Scientist: The target is a polymerase nucleotidyl transferase domain-containing protein from Arsenicibacter rosenii: MHPIVEQKMASLKQLCEAHKIKSMYLFGSAVDGTFNEQRSDIDFLVRFQDGLRPEEAGQHLLTLQCELEDLFSRKVDLMIERPFRNPYFANSVEATKQMIYAA

The starting nanobody is: QVQLVESGGGLVQPGGSLRLSCVDSRSISRFSIKNWYRQAPGKERELVAALSGFGRTAYADSVKGRFTISRDNAKNTVYLQMRDLKPEDTAVYYCNLEDMLYPDYFPWGQGTQVTVSS

Modelled complex:
């Protein structure tokens, strides 16, 4: 886990609690050692706690993504953890996925 | 039910440009992964470009620097801008969505032919 994420773990935990996150993973360049502090996005996967309707989960995704961008002062990609059909995301996630929060 | 309609294909000379469009008659969720695949005769379908819900892009190595994926949410449209086209880019191009909130919604279009020859 890149230090830029590690330094913000307390704030990240609070955001996860506020948005009913069951688990959060980091993946991509923030895990595989290729992170560029000037240019890289941070990539997260989330699972929501059981019982959220899709529109509720969507609202949490929108708000959480903005809050994460504010927290890290850079672009954040935020996706729901799932068996991706797209091979790029499927392979990247499988190779690099690292759990950083569990409720 | 017709879900996605691709357009913009055609015959073009090497070095030329085309812009493909993909329109979803219902609506393209911002949380969908937007994908362009292509399939050349006798080959397997391959991912060409992808755009995630919050703007992450991915490209096949063979098209990096030449192709750009984008979207226009107001028009429910996904684009693939293709530049510096080569004969090996000849294929049927397919649009596909992979919805993160509604996992059973992953429609395919019927495809649009791109042919690059002199």
């Amino acid at each position: 886990m890149h230090p830029i994420v590690e330094q913000k773990m307390a704030s990240l935990k609070q955001l996860c609690e506020a948005h009913k996150i069951k688990s959060m993973y980091l993946f991509g360049s923030a895990v595989d050692g290729t992170f560029n502090e000037q240019r890289s996005d941070i990539d997260f996967l989330v699972r929501f706690q059981d019982g959220l309707r899709p529109e509720e989960a969507g609202q949490h995704l929108l708000t959480l993504q903005c809050e994460l961008e504010d927290l890290f002062s850079r672009k954040v990609d935020l996706m729901i953890e799932r068996p991706f059909r797209n091979p790029y995301f499927a392979n990247s996630v499988e190779a690099t996925k690292q759990m950083i929060y569990a409720a | 039910q017709v879900q996605l309609v691709e357009s913009g294909g055609g015959l073009v000379q090497p070095g030329g440009s085309l812009r493909l469009s993909c329109v979803d008659s219902r609506s393209i969720s911002r949380f969908s992964i937007k994908n362009w695949y292509r399939q050349a005769p006798g080959k397997e379908r391959e991912l060409v470009a992808a755009l995630s819900g919050f703007g992450r892009t991915a490209y096949a190595d063979s098209v990096k620097g030449r192709f750009t994926i984008s979207r226009d949410n107001a028009k429910n449209t996904v684009y693939l801008q293709m530049r510096d086209l080569k004969p090996e880019d000849t294929a049927v191009y397919y649009c596909n969505l992979e919805d993160m909130l509604y996992p059973d919604y992953f429609p395919w279009g019927q495809g649009t032919q791109v042919t690059v020859s002199s």

Numbering each chain sequentially, what does the site look like?

Colleague: The target offers a helical patch around Leu61 and Leu62, acidic Asp43 and Asp77 on strands, and a stretch from Arg82 to Phe89 rich in basic and aromatic side chains. All three of the nanobody's CDR loops take part. Every structure and outcome here is a computed prediction, with nothing measured.

Scientist: What happens with isoleucine in place of the nanobody's Arg30 and tryptophan in place of Asp99?

Colleague: Predicted affinity decreases sharply. Ile30 still touches target Leu62, but Trp99 loses the backbone hydrogen bond to target Arg82. Binder Leu101 also leaves target Ala57 and Gly58, so the bulky tryptophan may be displacing CDR3.

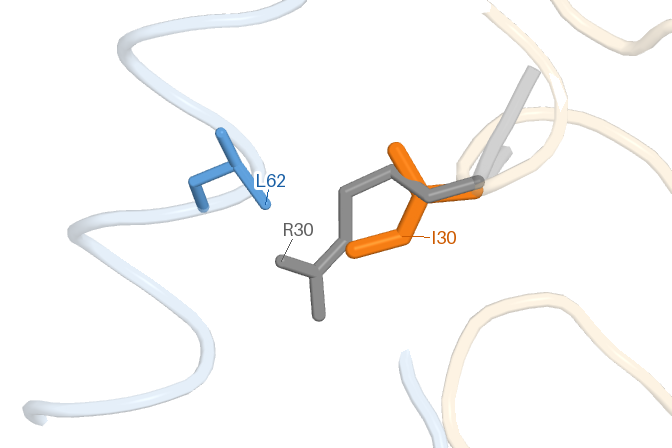
Isoleucine in place of Arg30 near target Leu62, with the old side chain gray, the new one orange and target residues blue. Dashes in these pictures mark polar contacts in a single prediction; only those that persist from model to model count as bonds in the text.

Scientist: And serine in place of Asp99, with histidine in place of Phe106?

Colleague: The pair is predicted to be harmless, with no clear gain, so the starting design remains the current lead. Ser99 gives up the bond to target Arg82, while His106 keeps the contact with target Arg85 and adds a hydrogen bond. These changes may cancel.

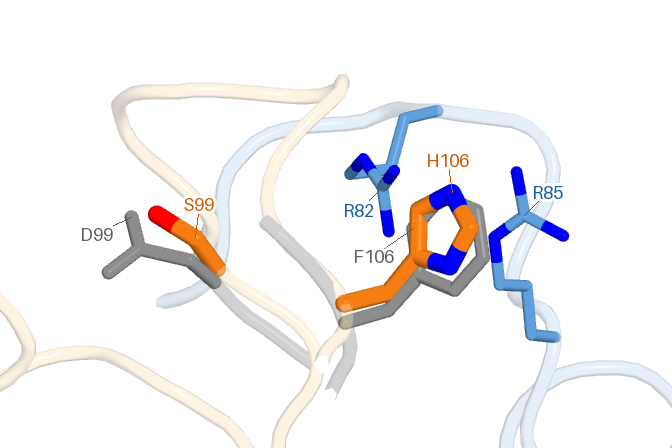
Histidine in place of Phe106 and serine in place of Asp99, near target Arg82 and Arg85.

Scientist: What about tyrosine in place of Phe31, isoleucine in place of Ala58 and aspartate in place of Glu98?

Colleague: That is expected to be a much weaker binder, with no reliable placement on the target. In the current lead, Glu98 forms a salt bridge with target Arg82 and hydrogen bonds to the backbone of Arg85 and Asn86. Aspartate may be too short for that, though the other edits could also matter.

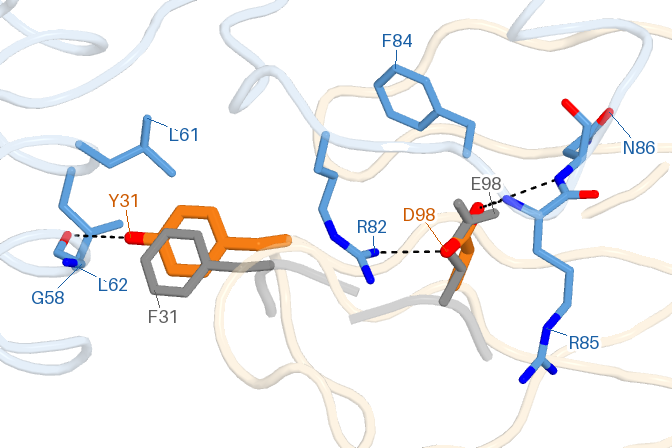
Aspartate in place of Glu98 and tyrosine in place of Phe31, with target Leu61, Leu62, Arg82, Arg85 and Asn86.

Scientist: Suppose we take arginine in place of both Phe54 and Met100, and aspartate in place of Phe106?

Colleague: Predicted binding is far weaker, and the complex is uncertain. Phe54 normally rests against target Leu61, Leu62, Gln65 and Leu78, and Met100 against target Met79 and Ile80. Putting charges on those greasy surfaces is plausibly costly.

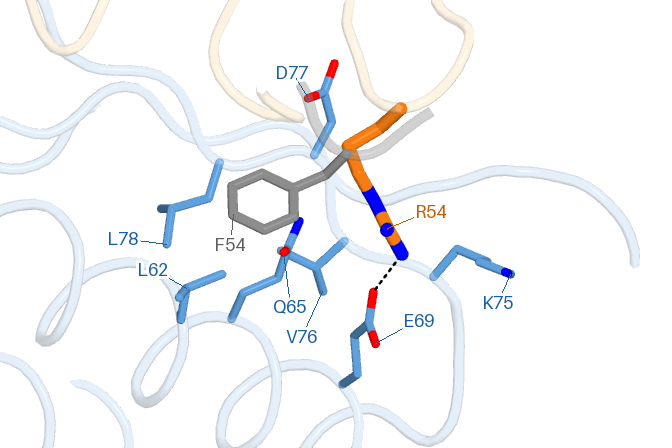
Arginine in place of Phe54, near target Leu62, Gln65 and Leu78.

Scientist: How about serine in place of Phe54, leucine in place of Ala58 and aspartate in place of Tyr102?

Colleague: This is computed to be strongly unfavorable, again without a trustworthy structure. Serine is too small to cover the leucines beneath Phe54, and the ring that meets target Pro54 from position 102 goes too. No edit can be singled out.

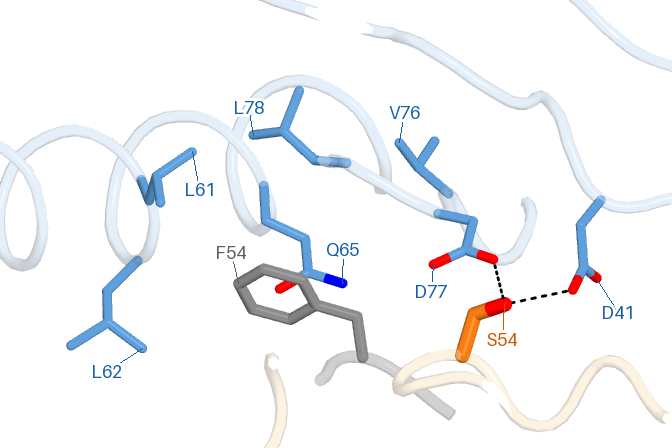
Serine in place of Phe54, near target Leu61, Leu62, Gln65 and Leu78.

Scientist: What do tryptophan in place of Phe31 and methionine in place of Asn35 do?

Colleague: They are predicted to be very harmful, and no convincing complex emerges. Phe31 lies against target Gly58, Leu61 and Leu62, where a larger ring may not fit. Methionine also cannot reproduce Asn35's hydrogen bond to target Asn86.

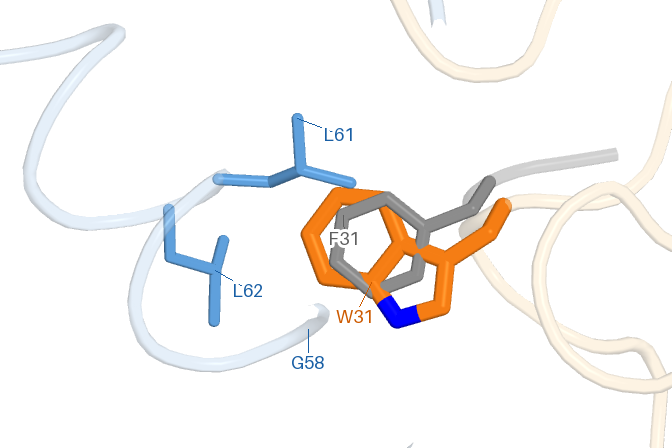
Tryptophan in place of Phe31, beside target Gly58, Leu61 and Leu62.

Scientist: And tyrosine in place of Phe54, with asparagine in place of Phe106?

Colleague: Predicted affinity decreases greatly. Tyr54 keeps target Gln65 and Leu78, but trades Leu61 and Leu62 for Asp77, perhaps because its hydroxyl suits the nonpolar patch poorly. Asn106 only grazes target Arg85.

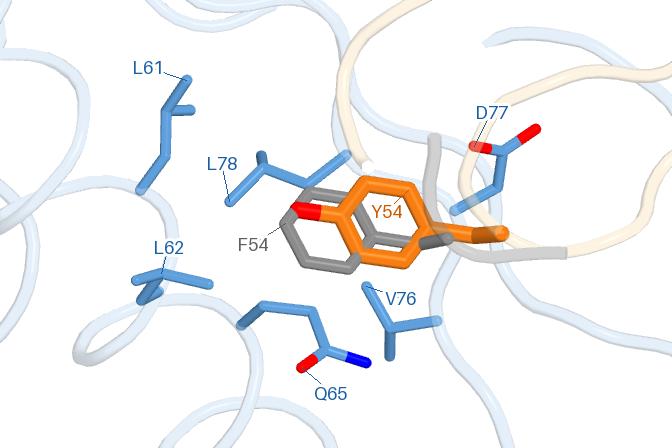
Tyrosine in place of Phe54, among target Leu61, Leu62, Gln65, Asp77 and Leu78.

Scientist: What about leucine in place of Ile33 and valine in place of Ala58?

Colleague: This design is expected to be a stronger binder and becomes the current lead. Leu33 keeps target Met79, Phe84 and Phe89 and adds Asn86. Val58 extends from target Tyr88 to Phe89. Together they probably fit this aromatic surface more snugly, although binder Arg56 loses touch with Phe89.

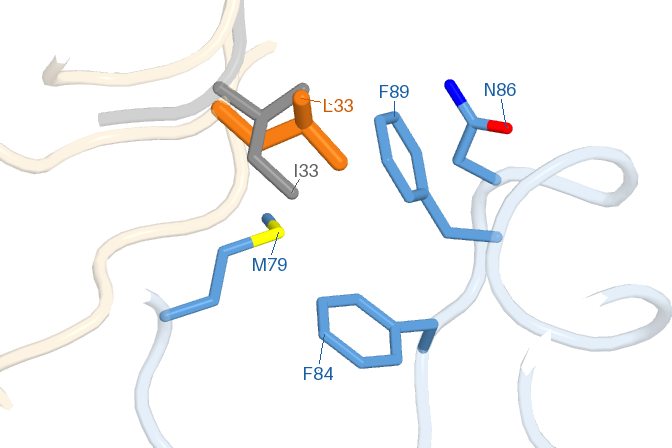
Leucine in place of Ile33, with target Met79, Phe84, Asn86 and Phe89.

Scientist: From there, what about valine in place of Leu33, asparagine in place of Ser52 and serine in place of Phe106?

Colleague: Predicted binding is much weaker, with no dependable pose. Valine may leave a gap where Leu33 meets the target's phenylalanines, and asparagine may disturb Ser52's hydrogen bond to target Asp77. Phe106 has little contact to lose by now.

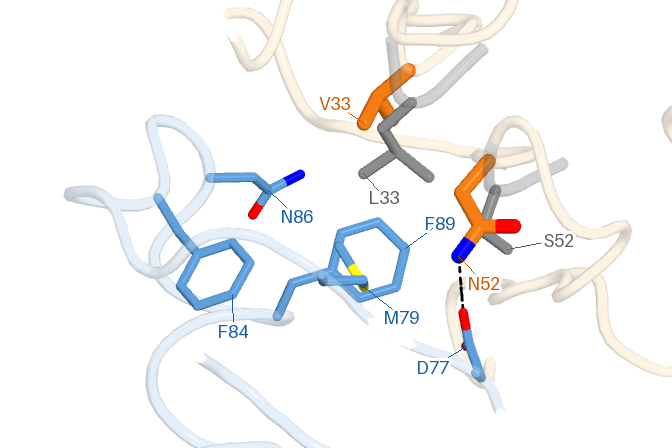
Valine in place of Leu33 and asparagine in place of Ser52, near target Asp77, Phe84 and Phe89.

Scientist: And serine in place of Arg30, isoleucine in place of Leu33 and tyrosine in place of Arg56?

Colleague: The combination is computed to be highly unfavorable. Ser30 leaves target Leu62, and Ile33 loses target Met79 and Asn86. Tyr56 finds new partners, including target Phe27 and Ser92, but lacks arginine's salt bridge to Asp43 and hydrogen bond to Tyr88. The new contacts apparently cannot offset these losses.

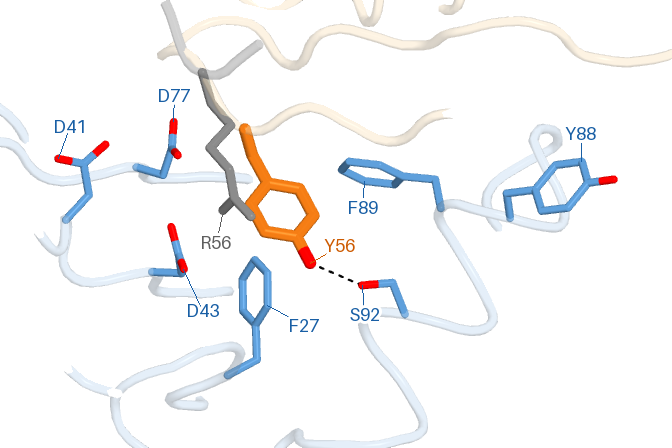
Tyrosine in place of Arg56, with target Phe27, Asp43, Asp77, Tyr88 and Ser92.

Scientist: How do leucine in place of Arg56 and glycine in place of Glu98 fare?

Colleague: Predicted affinity decreases steeply, and the binding position is unresolved. The edits remove the charges that pair with target Asp43 and Arg82, which likely help hold the nanobody in register.

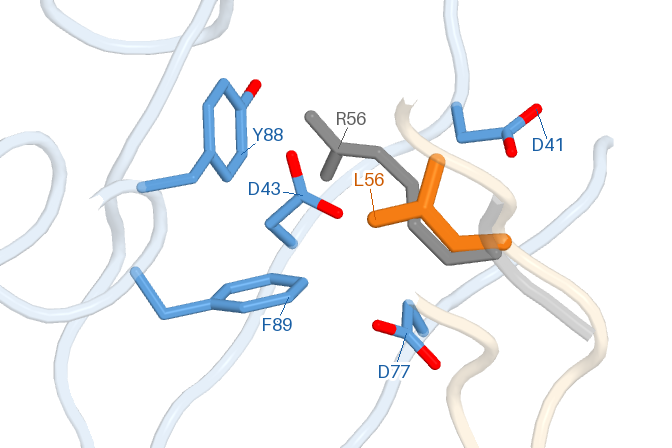
Leucine in place of Arg56, laid onto the current lead's pose near target Asp43, Asp77 and Tyr88.

Scientist: What about arginine in place of Ser52 and phenylalanine in place of Met100?

Colleague: That is expected to be a far weaker binder, with no credible complex. Arginine could in principle pair with target Asp77, but may be too large for serine's spot. A rigid ring may also fit worse than flexible Met100 among target Met79, Ile80, Arg82 and Phe84.

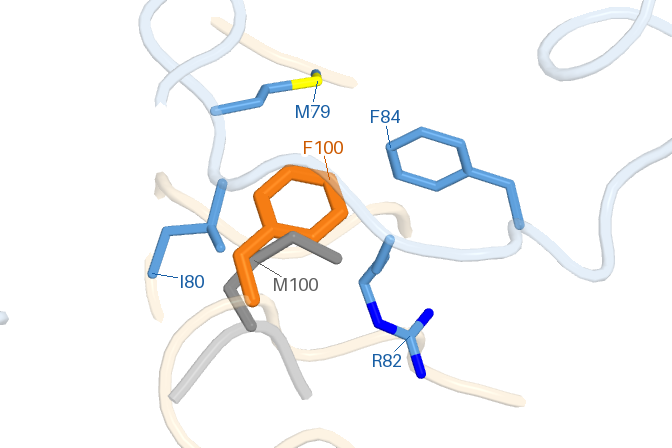
Phenylalanine in place of Met100, with target Met79, Ile80, Arg82 and Phe84.

Scientist: And phenylalanine in place of Leu101, with aspartate in place of Phe106?

Colleague: These edits are predicted to be helpful and pass into the current lead. Where Leu101 touches only target Ala57, Phe101 also reaches Pro54 and Ile80. Asp106 adds a salt bridge to target Arg82, and both gains may contribute. Asp106 also appears in the earlier design with arginines at 54 and 100, so those now look the likelier problem there.

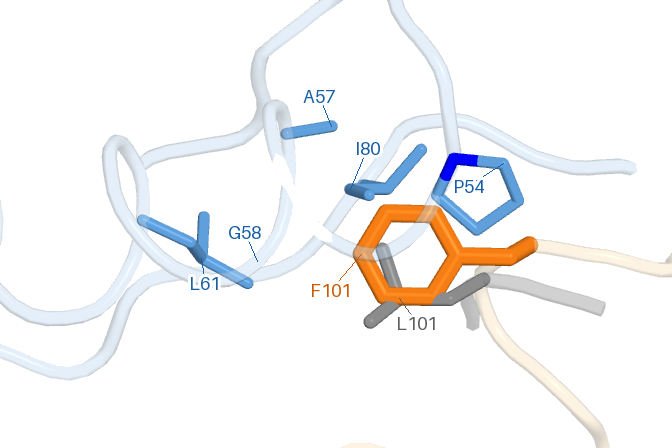
Phenylalanine in place of Leu101, near target Pro54, Ala57 and Ile80.

Scientist: What happens with leucine in place of Ser52 and valine in place of Arg56?

Colleague: Predicted binding is substantially weaker. Leu52 touches target Phe89 but loses the hydrogen bond to Asp77. Val56 stays beside target Asp77 while giving up the bonds to Asp43 and Tyr88. That probably leaves the acidic patch short of polar partners.

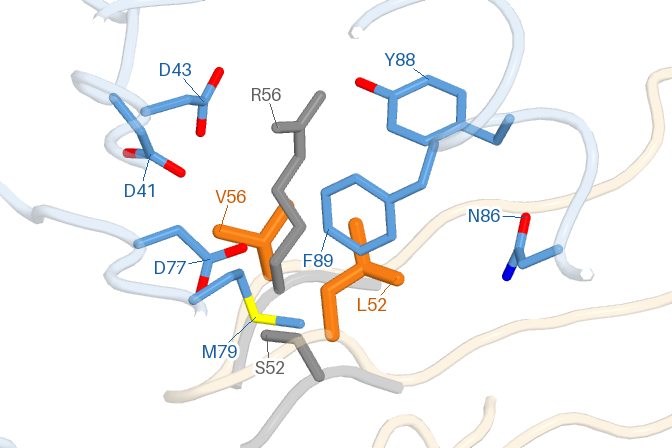
Valine in place of Arg56 and leucine in place of Ser52, near target Asp43, Asp77, Tyr88 and Phe89.

Scientist: How about threonine in place of Ser52, glutamine in place of Asp99 and arginine in place of Tyr102?

Colleague: Predicted affinity increases, making this the current lead. Thr52 keeps the hydrogen bond to target Asp77 and now also nestles against Met79 and Phe89, plausibly thanks to its extra methyl group. Gln99 preserves the backbone bond to target Arg82. Arg102 drops the contact with target Pro54 and finds no steady partner, so the contacts leave its role unexplained.

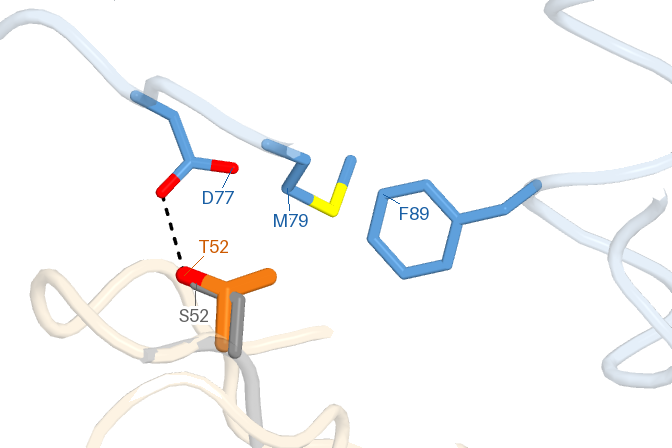
Threonine in place of Ser52, with target Asp77, Met79 and Phe89.

Scientist: And arginine in place of Leu33, with isoleucine in place of Arg56?

Colleague: The pair is computed to be very unfavorable and yields no reliable pose. It puts a charge where Leu33 meets target Phe84 and Phe89 and removes the salt bridge to target Asp43. Either could be responsible.

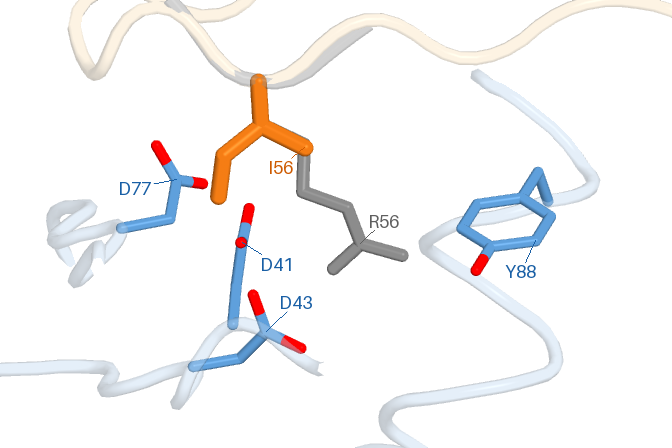
Isoleucine in place of Arg56, laid onto the current lead's pose near target Asp43, Asp77 and Tyr88.

Scientist: Which design is best overall?

Colleague: The one carrying Leu33, Thr52, Val58, Gln99, Phe101, Arg102 and Asp106. Its interface is confidently modelled, and predicted binding is far stronger than at the start: QVQLVESGGGLVQPGGSLRLSCVDSRSISRFSLKNWYRQAPGKERELVAALTGFGRTVYADSVKGRFTISRDNAKNTVYLQMRDLKPEDTAVYYCNLEQMFRPDYDPWGQGTQVTVSS

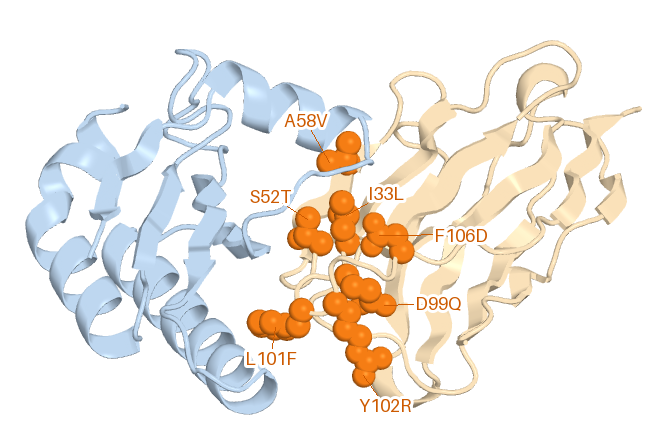
The final complex, with the target pale blue, the binder pale orange and side chains that differ from the start as orange spheres.

Scientist: So what does this target want from a binder?

Colleague: The predictions favor phenylalanines at binder positions 31, 54 and 101 against the target's helical patch, Leu33 and Val58 against its aromatic stretch, and flexible Met100 by its Met79 and Ile80. They favor matched polar partners too: Arg56 for target Asp43, a small hydroxyl side chain at 52 for target Asp77, Asn35 for target Asn86, and Glu98 and Asp106 for target Arg82. Binder positions 99, 102 and 106 accept some variety.

They disfavor designs that remove Arg56, shorten Glu98, alter Phe31 or Phe54, enlarge position 52 beyond threonine, or put charges on the nonpolar patches. Since the edits always come in groups, each single-position preference remains an inference.